A binder for this site on Cas2, a CRISPR-associated endonuclease from Sutterella, had to cover a run of β-strand rich in aromatic side chains, with charged residues along its margins. The chemical problem was to bury the nonpolar surface without stranding charges or backbone groups that would otherwise bond to water.

Target sequence: MLIYAKYLVCYDVSSNSRRKKFSDALKDLGLVSMQGSVFYGDLKPAEVRALARKTAELLDPKEDKCFWFPCRLEVKDIQKCIGYDDWSFAEVDGHGTL

Starting design, a 70-residue helical minibinder: SPAEAMKEFFKIIVASGNLKEAKKKLKEAGKKDPKAKPMYSILFDNYSEASKKEQKEMKKMFKEQLKAMQ

Backbone model:
Amino acid sequence: MLIYAKYLVCYDVSSNSRRKKFSDALKDLGLVSMQGSVFYGDLKPAEVRALARKTAELLDPKEDKCFWFPCRLEVKDIQKCIGYDDWSFAEVDGHGTL
Amino acid sequence: SPAEAMKEFFKIIVASGNLKEAKKKLKEAGKKDPKAKPMYSILFDNYSEASKKEQKEMKKMFKEQLKAMQ
Repeated sequence: MLIYAKYLVCYDVSSNSRRKKFSDALKDLGLVSMQGSVFYGDLKPAEVRALARKTAELLDPKEDKCFWFPCRLEVKDIQKCIGYDDWSFAEVDGHGTL
Repeated sequence: SPAEAMKEFFKIIVASGNLKEAKKKLKEAGKKDPKAKPMYSILFDNYSEASKKEQKEMKKMFKEQLKAMQ
């Protein structure tokens, strides 16, 4: 990672099965769920490449999408963004603590 | 959806030649989709505060993601 340590990852996956597998892959990368379909956390350059690979492997390019933004946003600012479409915040799972 | 808002943000940044043009287009996009305004604003603030070198690298990443999902 040249400049960015934190990523905001947003996805839209129509299949429950694909969504479960994809969200598990994001958790394996060390990302934490902020709300449904929004993940956040630190990624190293190799992990960003893995995110791109998992997106290509697990998602249906016709029905699904995933985008990620290298950012320094605080959790509170991200929660403000995910208020889009009037859906309530899901309770944020704890981020990976080591 | 947050993913669609992020996609639209990326498209606007990639299509814009400078921050002023990008901000104008994001304002117009926010009028069409008011629910996306908070995301556009926060992502733009974060992007605009980055250095010109960082903005160039981010724009390259946005292009790659749009191409992969198109």

All structures and outcomes here were computed rather than measured, with each design judged at its predicted interface. Each variant was built from the incumbent, the best design up to that point, and compared with it.

## Variant 1: position 61

Met61→Ile, in the binder's fourth helix, was predicted to bind worse and was dropped. Methionine had rested against the target's Tyr7 and Pro70, whereas isoleucine left both and only grazed the target's Leu2. The shorter, β-branched side chain probably could not reach the same surface.

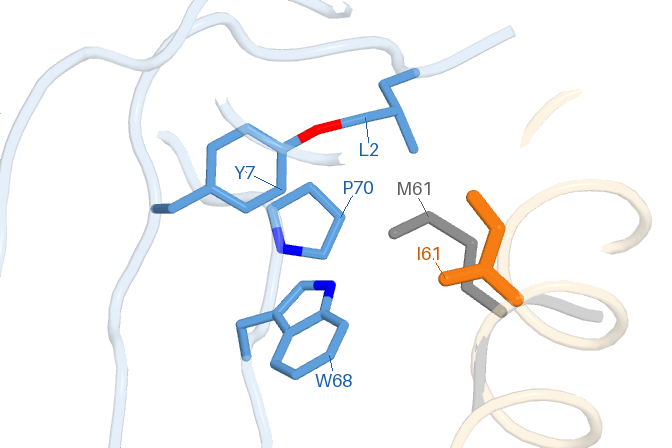
Met61→Ile with the target's Leu2, Tyr7, Trp68 and Pro70; close-ups show the old side chain in gray, the new in orange and target residues in blue. Dashes in these pictures mark polar contacts in a single prediction; the text counts only contacts that most of the models share.

## Variant 2: position 46

Asn46→Glu, in the third helix, raised predicted affinity and gave a new incumbent. Asparagine had touched the target's Phe69 and Cys71. Glutamate kept both, extended to Arg72 and Leu73, and formed a hydrogen bond with the Arg72 backbone. Its extra methylene plausibly brought a good acceptor within reach of that loop.

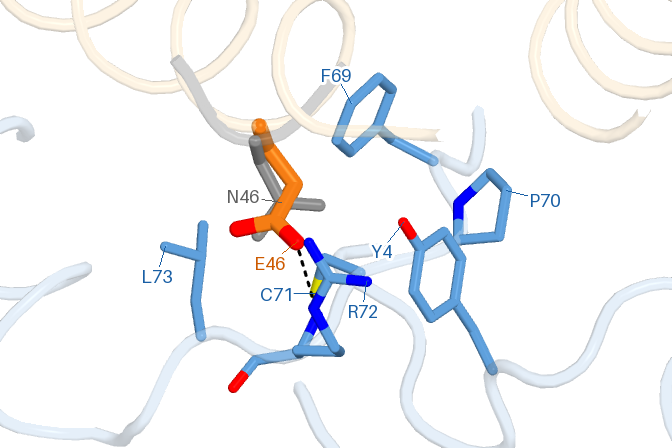
Asn46→Glu with the target's Tyr4, Phe69, Pro70, Cys71, Arg72 and Leu73.

## Variant 3: position 1

With Ser1→Phe, predicted affinity was far lower, and the mutation was discarded. The N-terminal serine had only brushed the target's Asp12, and the variant could not be placed reliably on the target. A bulky ring may suit this acidic edge poorly, but so light a contact hardly explained the size of the loss.

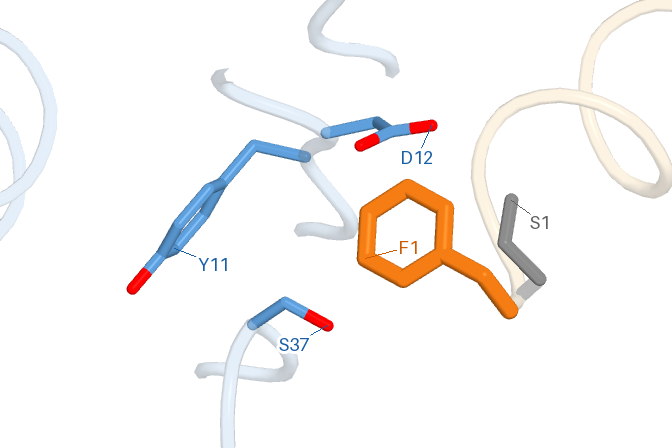
Ser1→Phe, overlaid on the incumbent's pose, with the target's Tyr11, Asp12 and Ser37.

## Variant 4: position 47

Tyr47→Phe, in the third helix, left predicted affinity about the same, so the incumbent stayed. Either ring made only glancing contact with the target's Phe69, suggesting that the tyrosine hydroxyl contributed little.

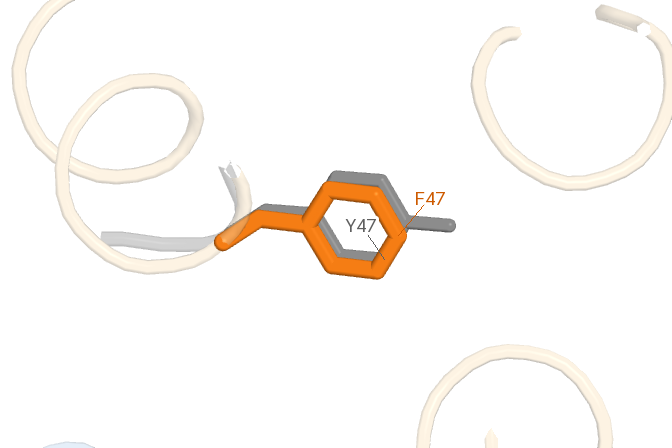
Tyr47→Phe, with no target residue close enough to draw.

## Variant 5: position 25

Lys25→Arg, in the second helix, was predicted to bind about as well and was not adopted. The positive charge was preserved, and neither side chain had any lasting contact with the target.

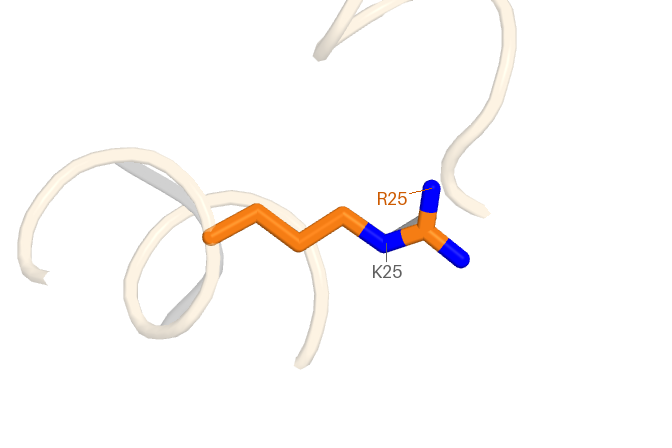
Lys25→Arg, with no target residue near enough to show.

## Variant 6: position 70

Gln70→Glu, at the binder's C-terminus, made no real difference to predicted affinity and was set aside. Glutamine had skimmed the target's Pro61, while glutamate had no consistent partner. That fringe contact was apparently dispensable.

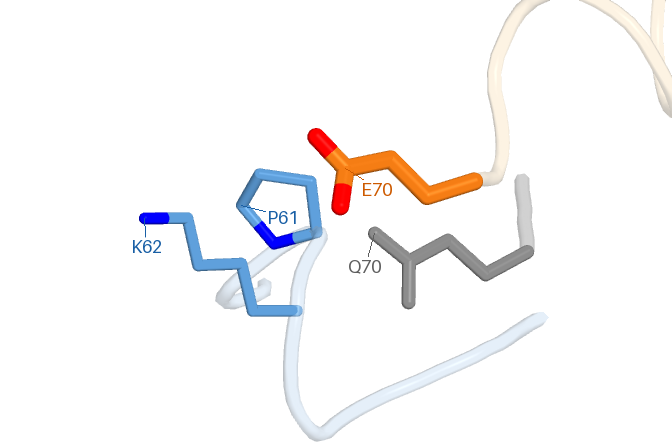
Gln70→Glu with the target's Pro61 and Lys62.

## Variant 7: positions 7, 9 and 10

Lys7→Gln, Phe9→Leu and Phe10→Leu, all in the first helix, were together predicted to bind better, and all entered the incumbent. Gln7 kept lysine's contact with the target's Phe67 and added a hydrogen bond to its Lys65, placing a neutral acceptor where a like charge had been. The leucines retained the phenylalanines' partners: the target's Phe69 for Leu9, and Phe67 and Phe69 for Leu10.

Elsewhere, the binder's Ile13, Ile42 and Leu43 gained contact with the target's Phe69, Lys80 and Cys81, respectively. The binder's Glu4 lost its salt bridge to Lys65, and its Glu46 left Phe69. Smaller side chains may have let the helices settle closer, but no single mutation could be credited.

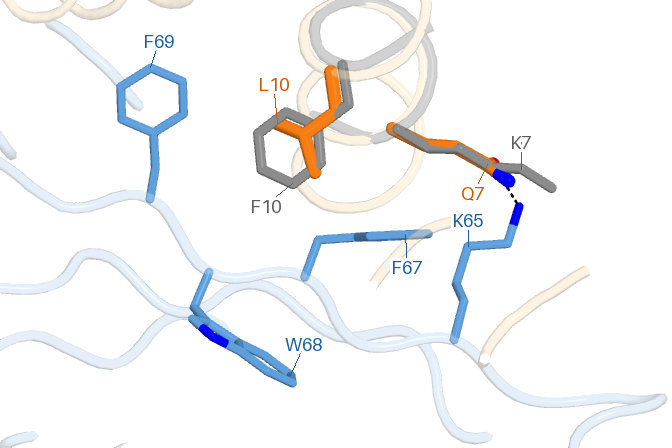
Lys7→Gln and Phe10→Leu with the target's Lys65, Phe67, Trp68 and Phe69.

## Variant 8: position 65

Gln65→Gly, in the fourth helix, was predicted to bind far worse and was rejected. Glutamine had lain against the target's Phe67 and Trp68 and hydrogen-bonded to the Trp68 backbone. With glycine, no dependable binding arrangement emerged. Losing the side chain probably removed both cover for the rings and a partner for the strand's backbone, and glycine also tends to weaken helices.

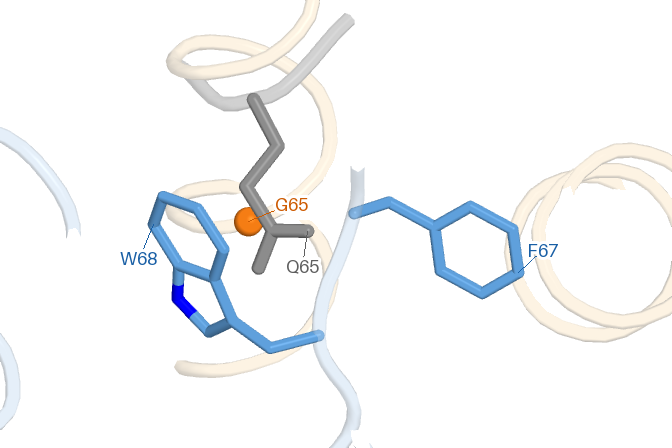
Gln65→Gly with the target's Phe67 and Trp68.

## Variant 9: position 64

After Glu64→Asp, in the fourth helix, predicted affinity was essentially unchanged, and the incumbent was retained. Neither acid engaged the target steadily. The binder's Met58 picked up the target's Leu2 while its Met69 lost Thr55, shifts with no evident net effect.

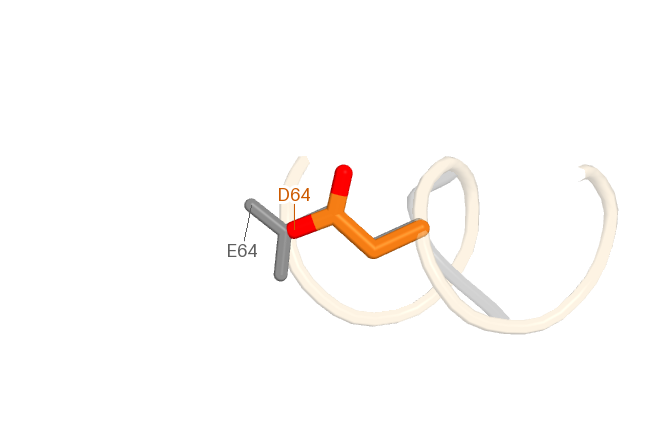
Glu64→Asp, with no target residue within drawing range.

## Variant 10: positions 2, 6 and 47

Combining Pro2→His, Met6→Leu and Tyr47→Phe gave higher predicted affinity, and this variant became the incumbent. In the first helix, His2 kept proline's contacts with the target's Cys10 and Val38, reached Ile82 and hydrogen-bonded to its backbone, using a polar ring that proline lacks. Leu6 gave up methionine's contact with the target's Leu8 but held Cys10, Phe67, Trp68 and Phe69. Phe47 still only skimmed Phe69. Contact with the target's Lys65 passed from the binder's Ala3 to its Glu4.

Tyr47→Phe had been neutral alone, so the gain more likely came from the first-helix mutations, though their shares could not be separated.

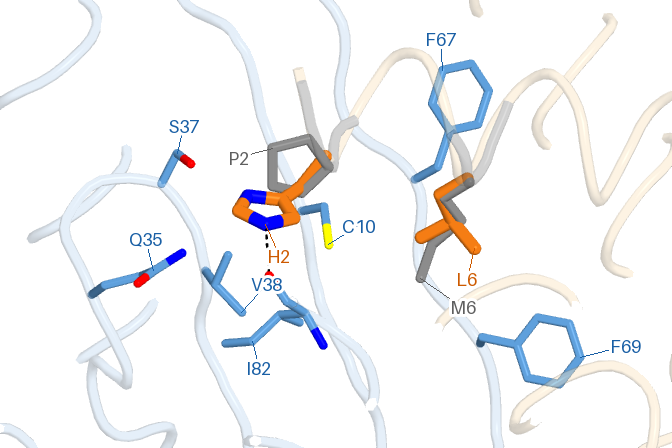
Pro2→His and Met6→Leu with the target's Cys10, Gln35, Ser37, Val38, Phe67, Phe69 and Ile82.

## Variant 11: positions 4, 43 and 61

Glu4→Gly, Leu43→Phe and Met61→Phe together lowered predicted affinity sharply and were not kept. Glu4 had touched the target's Lys65 while sitting near the like-charged Asp12. Leu43 had met the target's Phe69 and Cys81, and Met61 its Tyr7 and Pro70. The variant had no trustworthy modelled complex. Rigid rings may have fitted badly where flexible chains had served, or glycine may have loosened the first helix, outweighing any relief of repulsion.

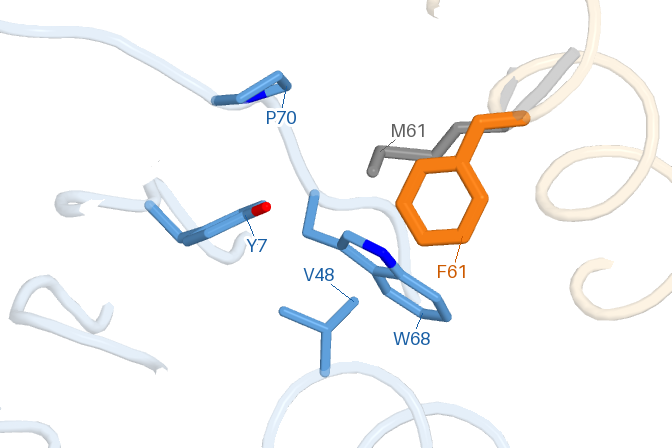
Met61→Phe, overlaid on the incumbent's pose, with the target's Tyr7, Val48, Trp68 and Pro70.

## Variant 12: positions 3, 46 and 54

The variant carrying Ala3→Val, Glu46→Leu and Glu54→Arg was predicted to bind much worse and was dropped. Ala3 had nestled against the target's Cys10, Tyr11 and Asp12, Glu46 had bonded to its Arg72 backbone, and Glu54 had touched its Ile3. The variant's position on the target was uncertain. Valine may have been too bulky, leucine's side chain cannot hydrogen-bond, and arginine may have been repelled by Arg72, Glu54's salt-bridge partner in the starting design. Any of these could have contributed.

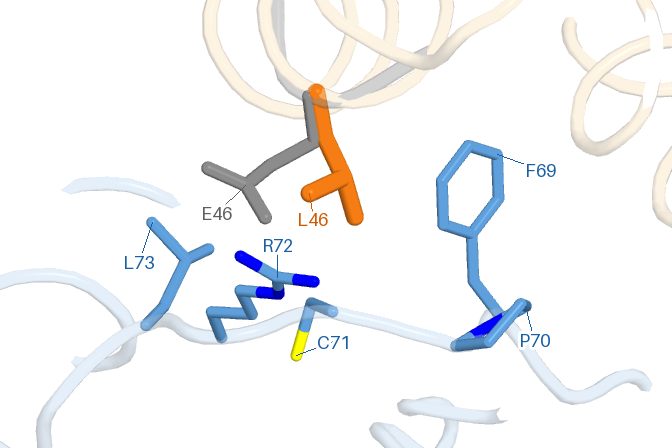
Glu46→Leu, overlaid on the incumbent's pose, with the target's Phe69, Pro70, Cys71, Arg72 and Leu73.

## Variant 13: positions 3, 38 and 65

Predicted affinity fell steeply with Ala3→Phe, Pro38→Trp and Gln65→Phe, and none was carried forward. Large rings replaced the compact Ala3, beside the target's Cys10 to Asp12, and Pro38, against its Cys81. Phenylalanine at 65, like glycine earlier, offered no side-chain bond to the target's Trp68 backbone. No reliable complex was predicted, so crowding and the missing bond remained inseparable possibilities.

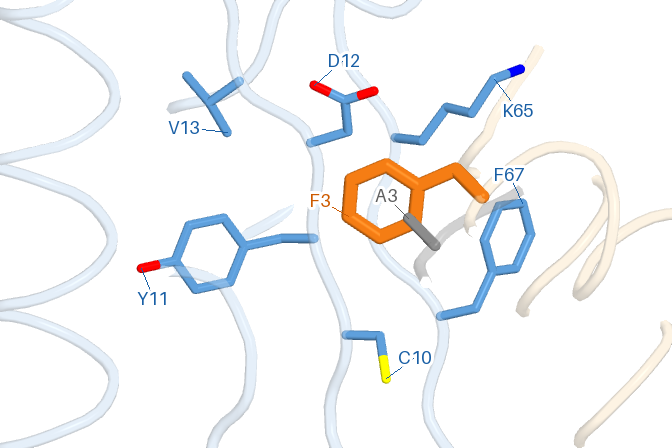
Ala3→Phe, overlaid on the incumbent's pose, with the target's Cys10, Tyr11, Asp12, Val13, Lys65 and Phe67.

## Variant 14: positions 1, 54 and 57

Ser1→Glu, Glu54→Gln and Glu57→Gln were jointly predicted to bind far worse, leaving the incumbent in place. Ser1 had lightly touched the target's Asp12, while in the fourth helix Glu54 had met its Ile3 and Glu57 had grazed its Leu2. The variant found no convincing placement. Adding an acid near Asp12 or removing two from the fourth helix may have upset the charge balance, but these modest contacts did not settle the cause.

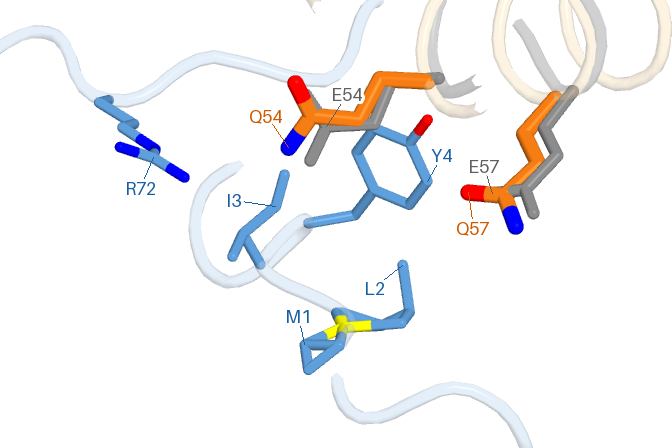
Glu54→Gln and Glu57→Gln, overlaid on the incumbent's pose, with the target's Met1, Leu2, Ile3, Tyr4 and Arg72.

## Variant 15: position 57

Glu57→Trp alone gave much lower predicted affinity and was discarded. Glutamate had made only a faint contact with the target's Leu2, yet with tryptophan the binder could not be positioned with any certainty. The contacts did not explain this; either the added bulk or the lost charge might have mattered.

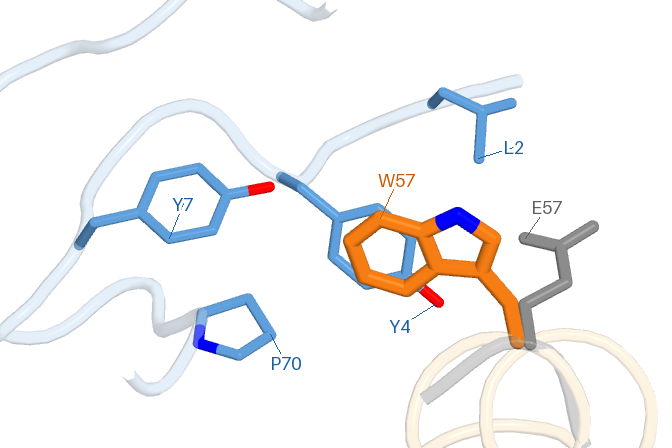
Glu57→Trp, overlaid on the incumbent's pose, with the target's Leu2, Tyr4, Tyr7 and Pro70.

## Variant 16: positions 6, 57 and 62

With Leu6→Ser, Glu57→Val and Phe62→Val, the design was predicted to bind far worse, and the incumbent stood. Leu6 had covered the target's Cys10, Phe67, Trp68 and Phe69, and Phe62 its Phe69 and Pro70. The variant yielded no credible bound structure. Shrinking both side chains probably hollowed out the nonpolar center, although the loss of the peripheral Glu57 may also have contributed.

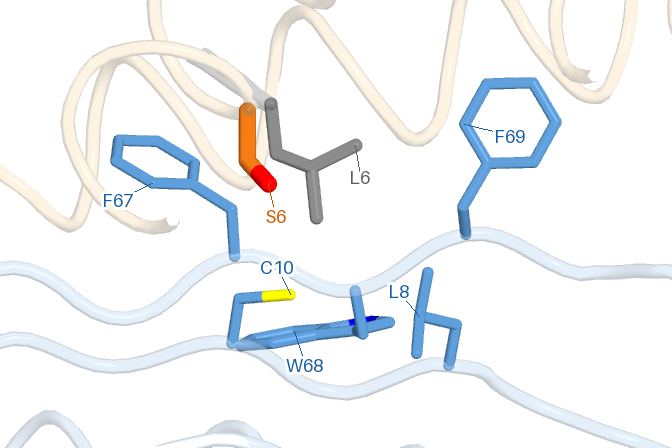
Leu6→Ser, overlaid on the incumbent's pose, with the target's Leu8, Cys10, Phe67, Trp68 and Phe69.

## The resulting design

Variant 10 was the best overall, predicted to bind far better than the starting design through a confidently modelled interface. It carried Pro2→His, Met6→Leu, Lys7→Gln, Phe9→Leu, Phe10→Leu, Asn46→Glu and Tyr47→Phe.

Final sequence: SHAEALQELLKIIVASGNLKEAKKKLKEAGKKDPKAKPMYSILFDEFSEASKKEQKEMKKMFKEQLKAMQ

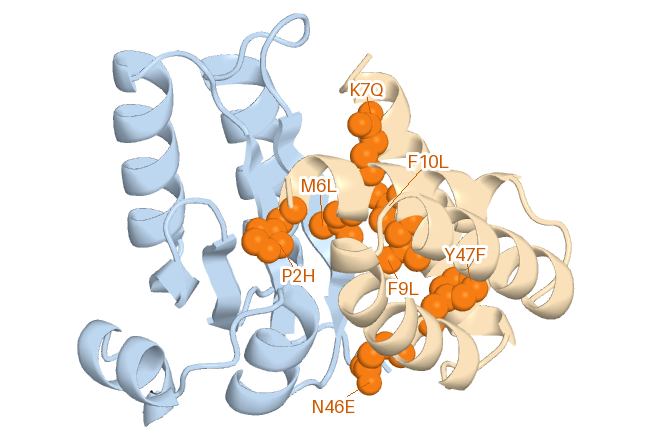
The whole final complex, with the target in pale blue, the binder in pale orange and side chains that differ from the start as orange spheres.

## What the target wants

The predictions favored nonpolar cover for the target's Phe67 to Pro70, supplied by the binder's Leu6, Leu9, Leu10, Ile13, Leu43, Met58, Phe62 and Leu66. Methionine was preferred to isoleucine at 61, and the binder's Pro38, Met39 and Ile42 extended the interface over the target's Cys81.

Around that center, they favored polar side chains that reached the target's backbone: Glu46 to Arg72 and Gln65 to Trp68, both supported by single mutations. His2, bonded to the target's Ile82 backbone, and Gln7, bonded to its Lys65, were favored only within combinations. Conservative changes at binder positions 25, 47, 64 and 70 mattered little.

The predictions argued against glycine at 65 and against large aromatics at 1 or 57, peripheral though those two looked. With less certainty, because the mutations came in groups, they also disfavored enlarging Ala3, Pro38 or Leu43, shrinking Leu6 or Phe62, and removing the acids at 46 and 54.